Researcher: The target is a DUF7673 domain-containing protein from Acetobacteraceae: MNEEAQKSLSNLISLSYGNDKYQICIKDFLLSWWDEVTFGIFDMHRLSCLDDEKRKDISNVFSYLCLTGFIYPSQSTPYFEKLERLANWEWENREELRTGEHIYG

The starting minibinder is: MKKPTPEEARAIYAKIQRARGYLLGEPEDRTPENIAKGKRLAAELEAEMADYSFPQYEAFRRELERL

Co-folded model of the target and the binder:
């Protein structure tokens, strides 16, 4: 992942820890890449709720994903662990994930 | 087929995601050592999931078939 995309990804991850509308939007974008089966698909129309700076960060990360054919985060990268921690945080934040209702299908 | 308990699902899910990180990432990060780690996790998952219905594992298995 290029330096610009990594900076954008790091910023987006840090912003995702919370339940404000913009935080949920960013978090859903990231976690749909991480595991859409668990966290759902992302509706791109929700990007309208973000300011220009946040949309630019998403654009940088999405461009990387498009150019790589939606490659998965490598285990060896610093952002794998950051995404894993965000996913674990969200897992504890959503009741349906804690009970297994969403995961079971 | 059985469904995992919430605790089982969490452990299985964590193992799936780590295996994806070893096997499905950047080509430069798919070293022989990392591939071996990912394949070991995939083999453990195959054994553990034999009697289970778990959509996350089914998705992972399909990803591996495309490699």
């Amino acid at each position: 992942m290029n330096e610009e995309a990594q900076k954008s990804l790091s910023n987006l991850i840090s912003l995702s820890y919370g339940n404000d509308k913009y935080q949920i939007c960013i978090k859903d974008f990231l976690l749909s890449w991480w595991d859409e089966v668990t966290f759902g698909i992302f509706d791109m129309h929700r990007l309208s709720c973000l300011d220009d700076e946040k949309r630019k960060d998403i654009s940088n990360v999405f461009s990387y994903l498009c150019l790589t054919g939606f490659i998965y985060p490598s285990q060896s990268t610093p952002y794998f662990e950051k995404l894993e921690r965000l996913a674990n945080w969200e897992w504890e934040n959503r009741e349906e994930l804690r009970t297994g209702e969403h995961i079971y299908g | 087929m059985k469904k995992p308990t919430p605790e089982e699902a969490r452990a299985i899910y964590a193992k799936i995601q780590r295996a994806r990180g070893y096997l499905l990432g950047e080509p430069e990060d798919r070293t022989p050592e990392n591939i071996a780690k990912g394949k070991r996790l995939a083999a453990e998952l195959e054994a553990e999931m034999a009697d289970y219905s778990f959509p996350q594992y089914e998705a992972f298995r399909r990803e591996l078939e495309r490699l």

Where do they meet?

Modeller: The binder's first helix lies across target Trp34, Tyr72 and Trp91. The following loop runs along target Ile71 to Ser76, and the third helix reaches target Val37 and Thr38. All structures and outcomes here are computed predictions, untested by experiment.

Researcher: Binder loop residue Gly25 only grazes target Ile71, Tyr72 and Ser74. What does Gly25Val do?

Modeller: It is predicted to be neutral, so the starting design remains the parent, our running best. Valine rests against target Ser74, but binder Glu26 loses its backbone hydrogen bond there, perhaps cancelling any gain.

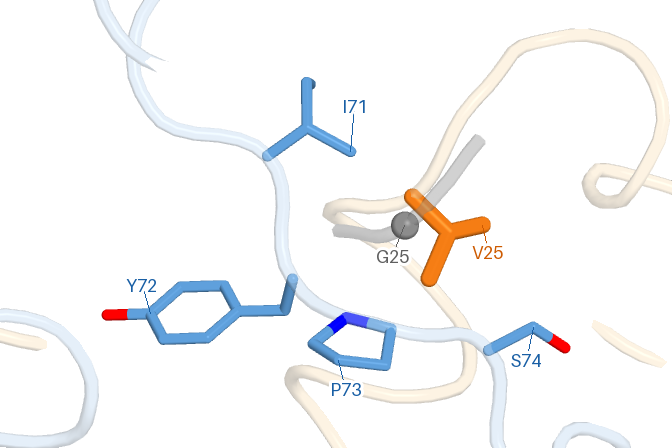
Gly25Val beside target Ile71 to Ser74, with the old residue gray, the new orange and the target blue. Dashes in these pictures mark polar contacts in a single prediction; the text counts only contacts that most of the models share.

Researcher: In the first helix, Arg10 touches target Trp91 and pairs with Glu92, while Arg20 contacts target Tyr72 and Trp34's backbone. What about Arg10Val + Arg20Leu?

Modeller: Predicted affinity is lower. Valine makes no lasting contact, and leucine keeps only target Tyr72. Losing the salt bridge, the backbone hydrogen bond or both may be responsible.

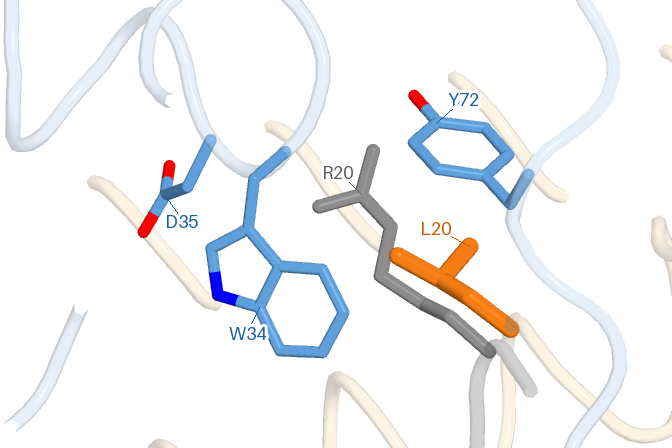
Arg20Leu with target Trp34, Asp35 and Tyr72.

Researcher: And Glu26Gly + Gln56Glu? Loop residue Glu26 hydrogen-bonds to target Tyr64 and Ser74, and third-helix Gln56 to target Thr38.

Modeller: The pair is predicted to be damaging. No reliable binding arrangement emerges, so contacts cannot explain why.

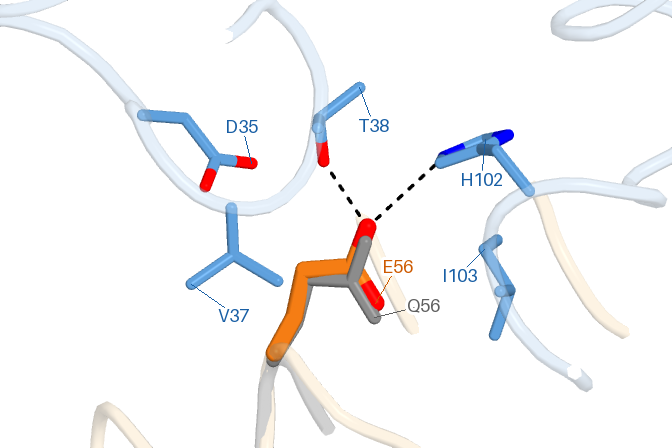
Gln56Glu near target Asp35, Val37 and Thr38.

Researcher: Glu26 also leans on target Ile71. How does Glu26Tyr fare?

Modeller: It is predicted to be beneficial and becomes the parent. Tyrosine keeps those partners, lies against target Tyr64 and hydrogen-bonds to target Tyr79. That apparently outweighs a lost backbone bond between binder Leu24 and target Tyr72.

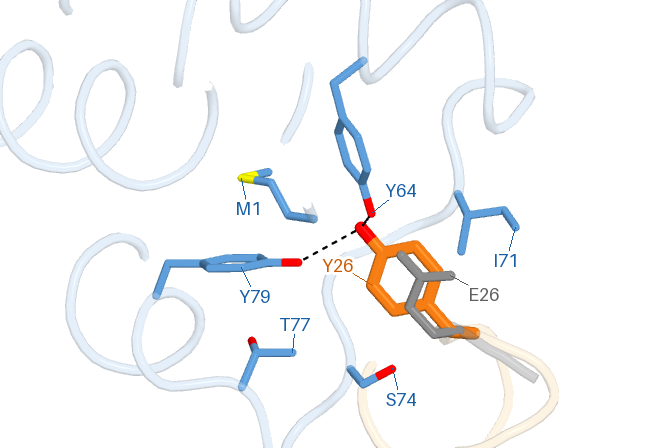
Glu26Tyr among target Tyr64, Ile71 and Tyr79.

Researcher: What of Pro6Arg + Tyr13Met in the first helix? Pro6 brushes target Arg98, while Tyr13 hydrogen-bonds to target Trp34 and Asp35 and touches Trp91.

Modeller: Predicted affinity is higher, and both edits carry forward. Arginine reaches the backbone of target Trp91, Arg94 and Glu95. Methionine gives up the hydrogen bonds but still lies against target Asp35 and Trp91. A tighter grip around that tryptophan may explain the gain, though neither edit is isolated.

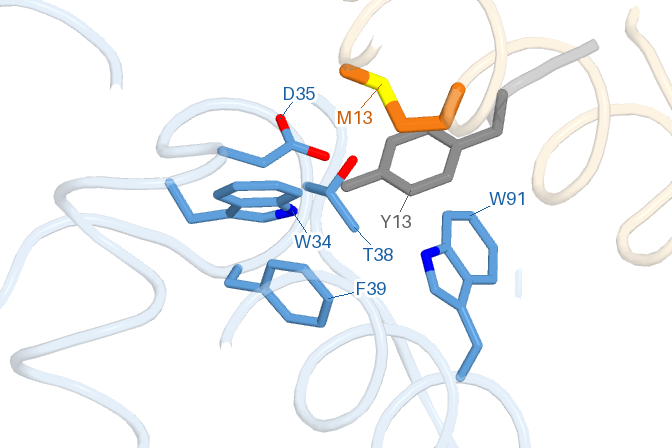
Tyr13Met with target Trp34, Asp35 and Trp91.

Researcher: Binder Arg20 now hydrogen-bonds to target Tyr72, and loop residue Asp29 to target Ser74 and Ser76. What happens with Arg20His + Asp29Glu?

Modeller: This is predicted to be strongly deleterious, and the binder cannot be placed with confidence. Glutamate may be too long for the serines, or histidine may fit poorly.

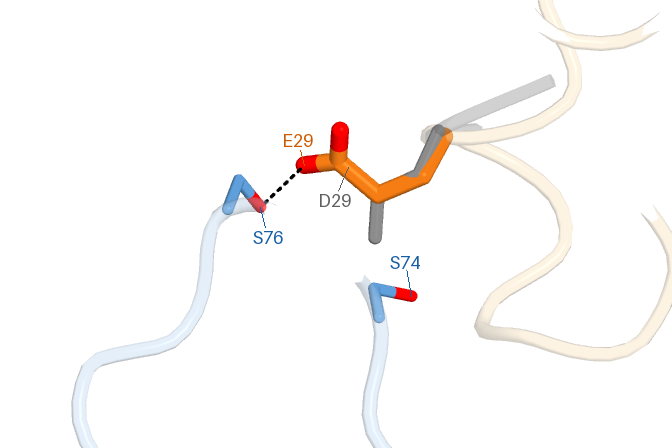
Asp29Glu beside target Ser74 and Ser76.

Researcher: And Arg20Lys + Tyr26Asn? Arg20 meets target Tyr72, and Tyr26 spreads over target Tyr64, Thr68, Ile71, Thr77 and Tyr79.

Modeller: Together they are predicted to be advantageous, giving a new parent. Lysine rests on target Tyr72 without the hydrogen bond. Asparagine still bonds to target Tyr64 and Ser74 and touches Ile71. The smaller footprint doesn't explain the gain, but this design has the backbone bond from binder Leu24 to target Tyr72 again, suggesting a better-seated loop.

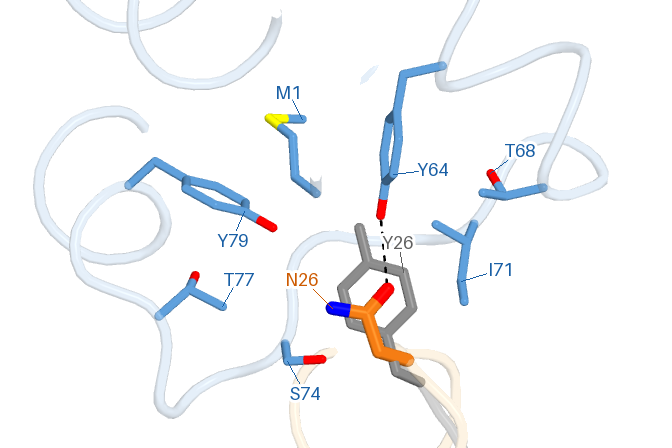
Tyr26Asn among target Tyr64, Ile71, Ser74 and Tyr79.

Researcher: First-helix Ala11 has no stable target contact, while Asn26 holds target Tyr64, Ile71 and Ser74. What does Ala11Glu + Asn26Tyr give?

Modeller: Much lower predicted affinity. Tyrosine regains target Tyr79, but binder Leu24 loses its backbone bond. Glutamate stays off the target, so contacts leave the size of the drop unexplained.

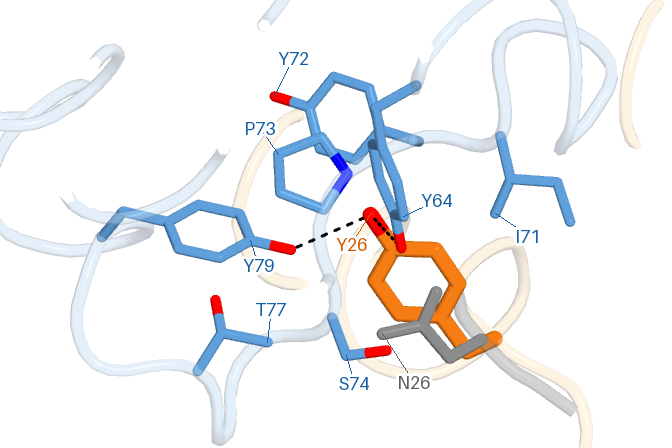
Asn26Tyr with target Tyr64, Tyr72 and Tyr79.

Researcher: Suppose the trial is Lys15Arg + Asn26Tyr. Lys15, in the same helix, also lacks a lasting target partner.

Modeller: That is predicted to be deleterious. Arginine finds no partner either. Tyrosine makes broad contact, yet binder Leu24's backbone bond disappears again.

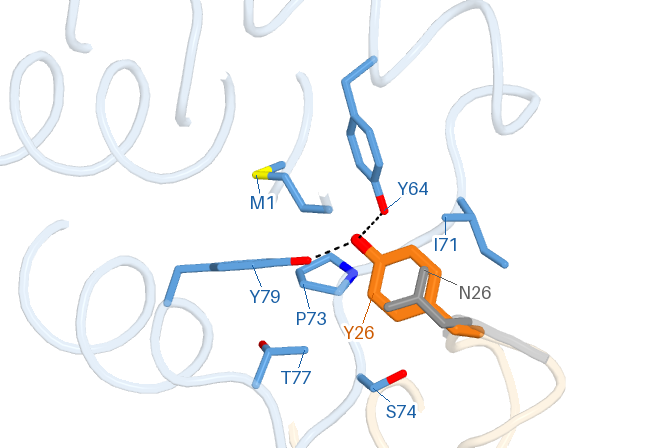
Asn26Tyr near target Tyr64, Ser74 and Thr77.

Researcher: And Asn26Tyr + Lys37Glu, where second-helix Lys37 doesn't engage the target?

Modeller: Predicted affinity is lower. Glutamate remains unengaged, tyrosine bonds to target Tyr64, and binder Leu24 loses the same bond. The shared tyrosine is the natural suspect, although each of these trials includes another edit.

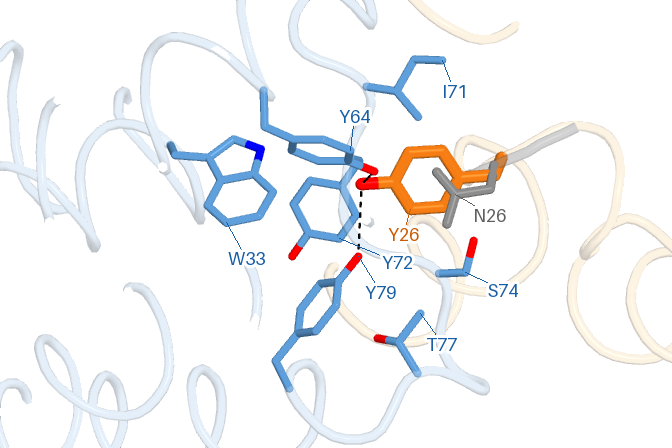
Asn26Tyr beside target Tyr64, Ile71 and Tyr72.

Researcher: Binder Gly25 still skims target Ile71, Tyr72 and Ser74. What about Gly25Asp?

Modeller: It is predicted to be severely damaging. Aspartate hydrogen-bonds to target Ser74, but binder Asn26 loses its bonds to target Tyr64 and Ser74, and binder Asp29 releases target Ser76. The new contact seems to unseat its neighbours.

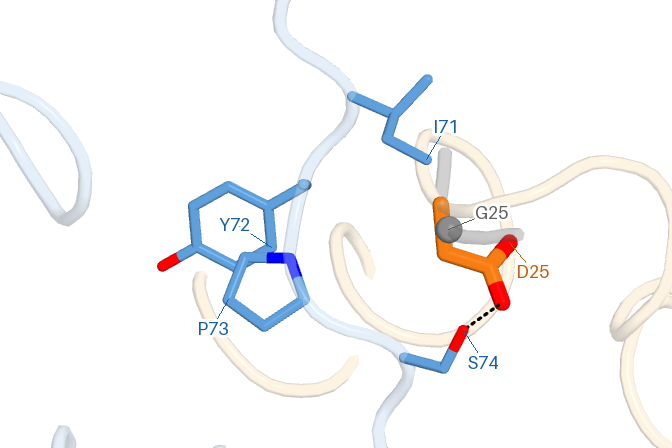
Gly25Asp against target Ile71 to Ser74.

Researcher: How about Lys3Ile + Gly25Lys, changing that glycine and an N-terminal loop residue with no persistent contact in this parent?

Modeller: Predicted affinity is far lower, with no dependable pose to interpret. Lysine might crowd the loop at position 25, but its effect cannot be separated from the isoleucine's.

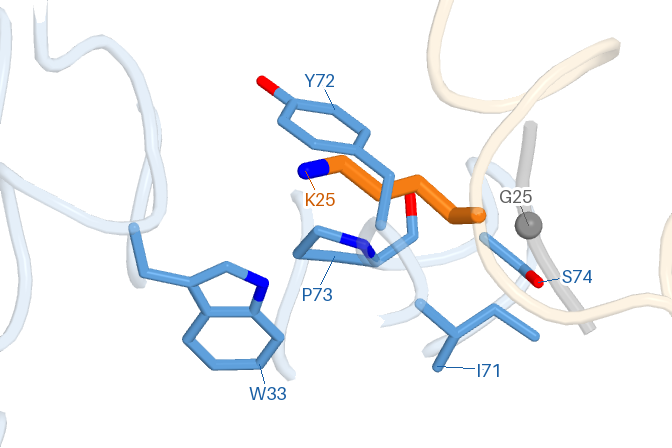
Gly25Lys laid onto the parent's pose, near target Trp33 and Ile71 to Ser74.

Researcher: First-helix Gln17 hydrogen-bonds to target Trp34 and Asp35. What does Gln17Val do?

Modeller: The edit is predicted to be damaging. Valine touches target Trp34 and Phe80, but its side chain cannot hydrogen-bond, and binder Gly21 loses its backbone bond to target Gln75. Hydrophobic contact apparently doesn't repay those losses.

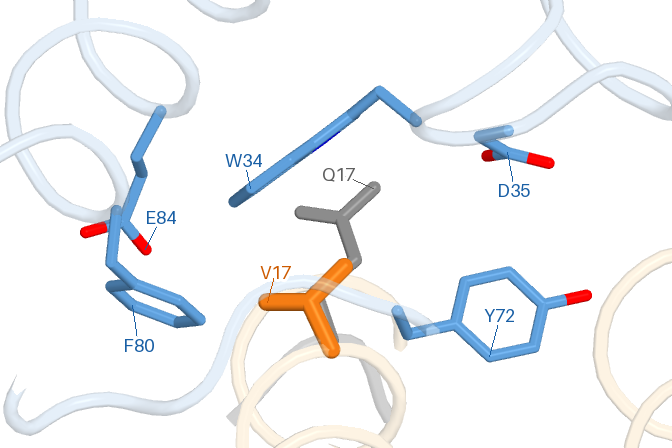
Gln17Val with target Trp34, Asp35 and Phe80.

Researcher: And Arg6Ala + Leu24Glu? Arg6 now bonds to the backbone of target Trp91, Leu97 and Arg98, and loop residue Leu24 to that of target Tyr72.

Modeller: The combination is predicted to be highly deleterious. Alanine merely touches target Arg98, while glutamate preserves the backbone bond. Losing arginine's bonds probably matters, though the added negative charge may too.

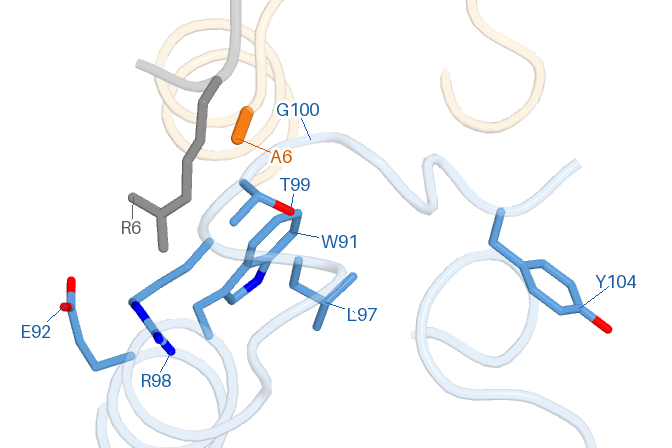
Arg6Ala near target Trp91, Leu97 and Arg98.

Researcher: What if Arg6Gln alone replaces that backbone-binding arginine?

Modeller: Predicted affinity is lower. Glutamine touches target Arg98 but makes none of those bonds, and binder Ala9 leaves target Tyr104. This suggests the position needs arginine's reach and multiple hydrogen-bond donors.

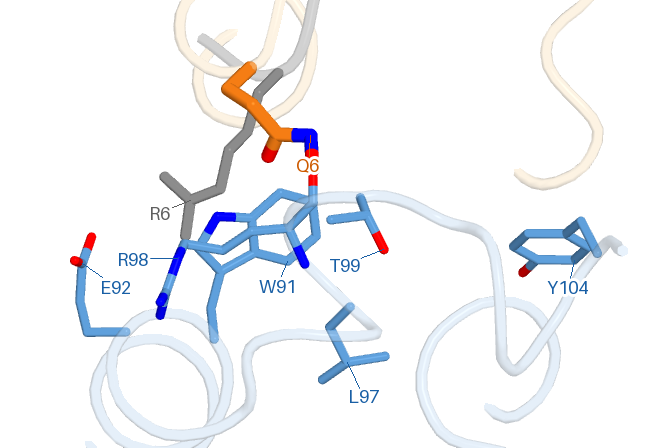
Arg6Gln with target Trp91, Arg98 and Tyr104.

Researcher: First-helix Gly21 shares a backbone bond with target Gln75, and loop residue Phe54 rests on target Tyr104. What about Gly21Arg + Phe54Asp?

Modeller: They are predicted to be very damaging. Arginine lies against target Trp34, Tyr72 and Phe80, and aspartate bonds to target Tyr104. However, hydrogen bonds to target Gln75, Tyr72 and Tyr64 vanish, possibly because bulk at position 21 displaces the adjoining loop.

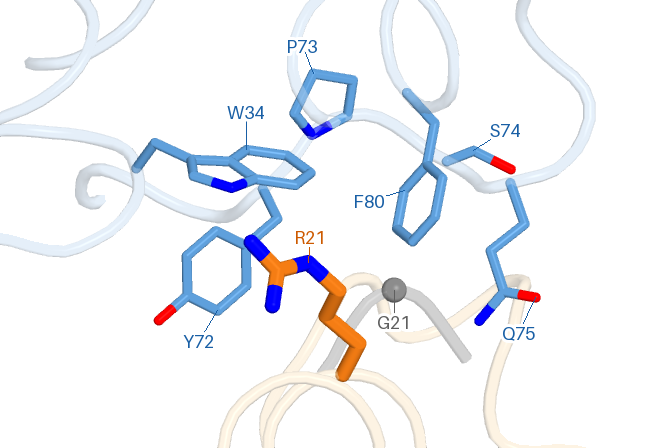
Gly21Arg among target Trp34, Tyr72, Gln75 and Phe80.

Researcher: And Gln17Arg + Asn26Tyr? Gln17 bonds to target Trp34 and Asp35, and Asn26 to target Tyr64 and Ser74.

Modeller: This pair is predicted to be deleterious. Arginine forms salt bridges with target Asp35 and Glu84, but binder Arg18 loses its own bridge to the latter. Tyrosine trades target Tyr64 for Tyr79, and binder Leu24's backbone bond goes again. The new contacts seem to come at the expense of existing ones.

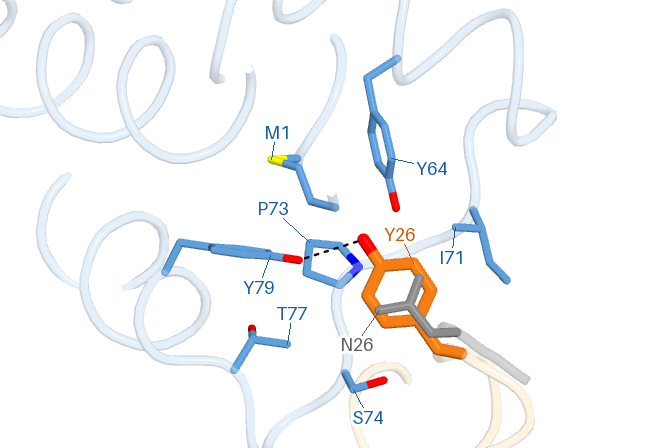
Asn26Tyr with target Tyr64, Ile71, Thr77 and Tyr79.

Researcher: Which design is best overall?

Modeller: The one carrying Pro6Arg + Tyr13Met + Arg20Lys + Glu26Asn, with a confidently modelled interface and far higher predicted affinity than the start: MKKPTREEARAIMAKIQRAKGYLLGNPEDRTPENIAKGKRLAAELEAEMADYSFPQYEAFRRELERL

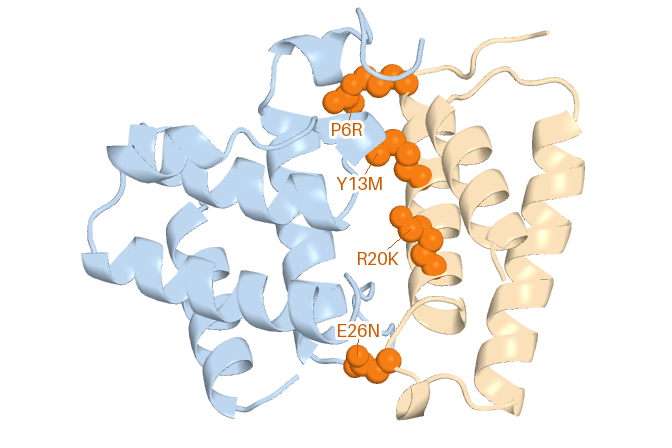
The final complex, with the target pale blue, the binder pale orange and the changed side chains as orange spheres.

Researcher: What does this target want from a binder?

Modeller: Along the first helix, the predictions favor arginine at 6 to reach the target backbone around Trp91, and glutamine at 17 to hydrogen-bond with target Trp34 and Asp35. They also favor hydrophobic methionine at 13 against target Trp91 and lysine at 20 against target Tyr72, though each arrives with another edit.

Along target Ile71 to Ser76, they favor a close-fitting backbone, with binder glycines at 21 and 25 and short polar side chains at 26 and 29. Valine is tolerated at 25 in the starting design. Binder Phe54 and Gln56 complete the interface at target Tyr104 and Thr38, though neither is varied alone.

The predictions argue against shortening binder Arg6, putting charge at 25, or adding bulk that gains side-chain contacts while breaking the loop's hydrogen bonds.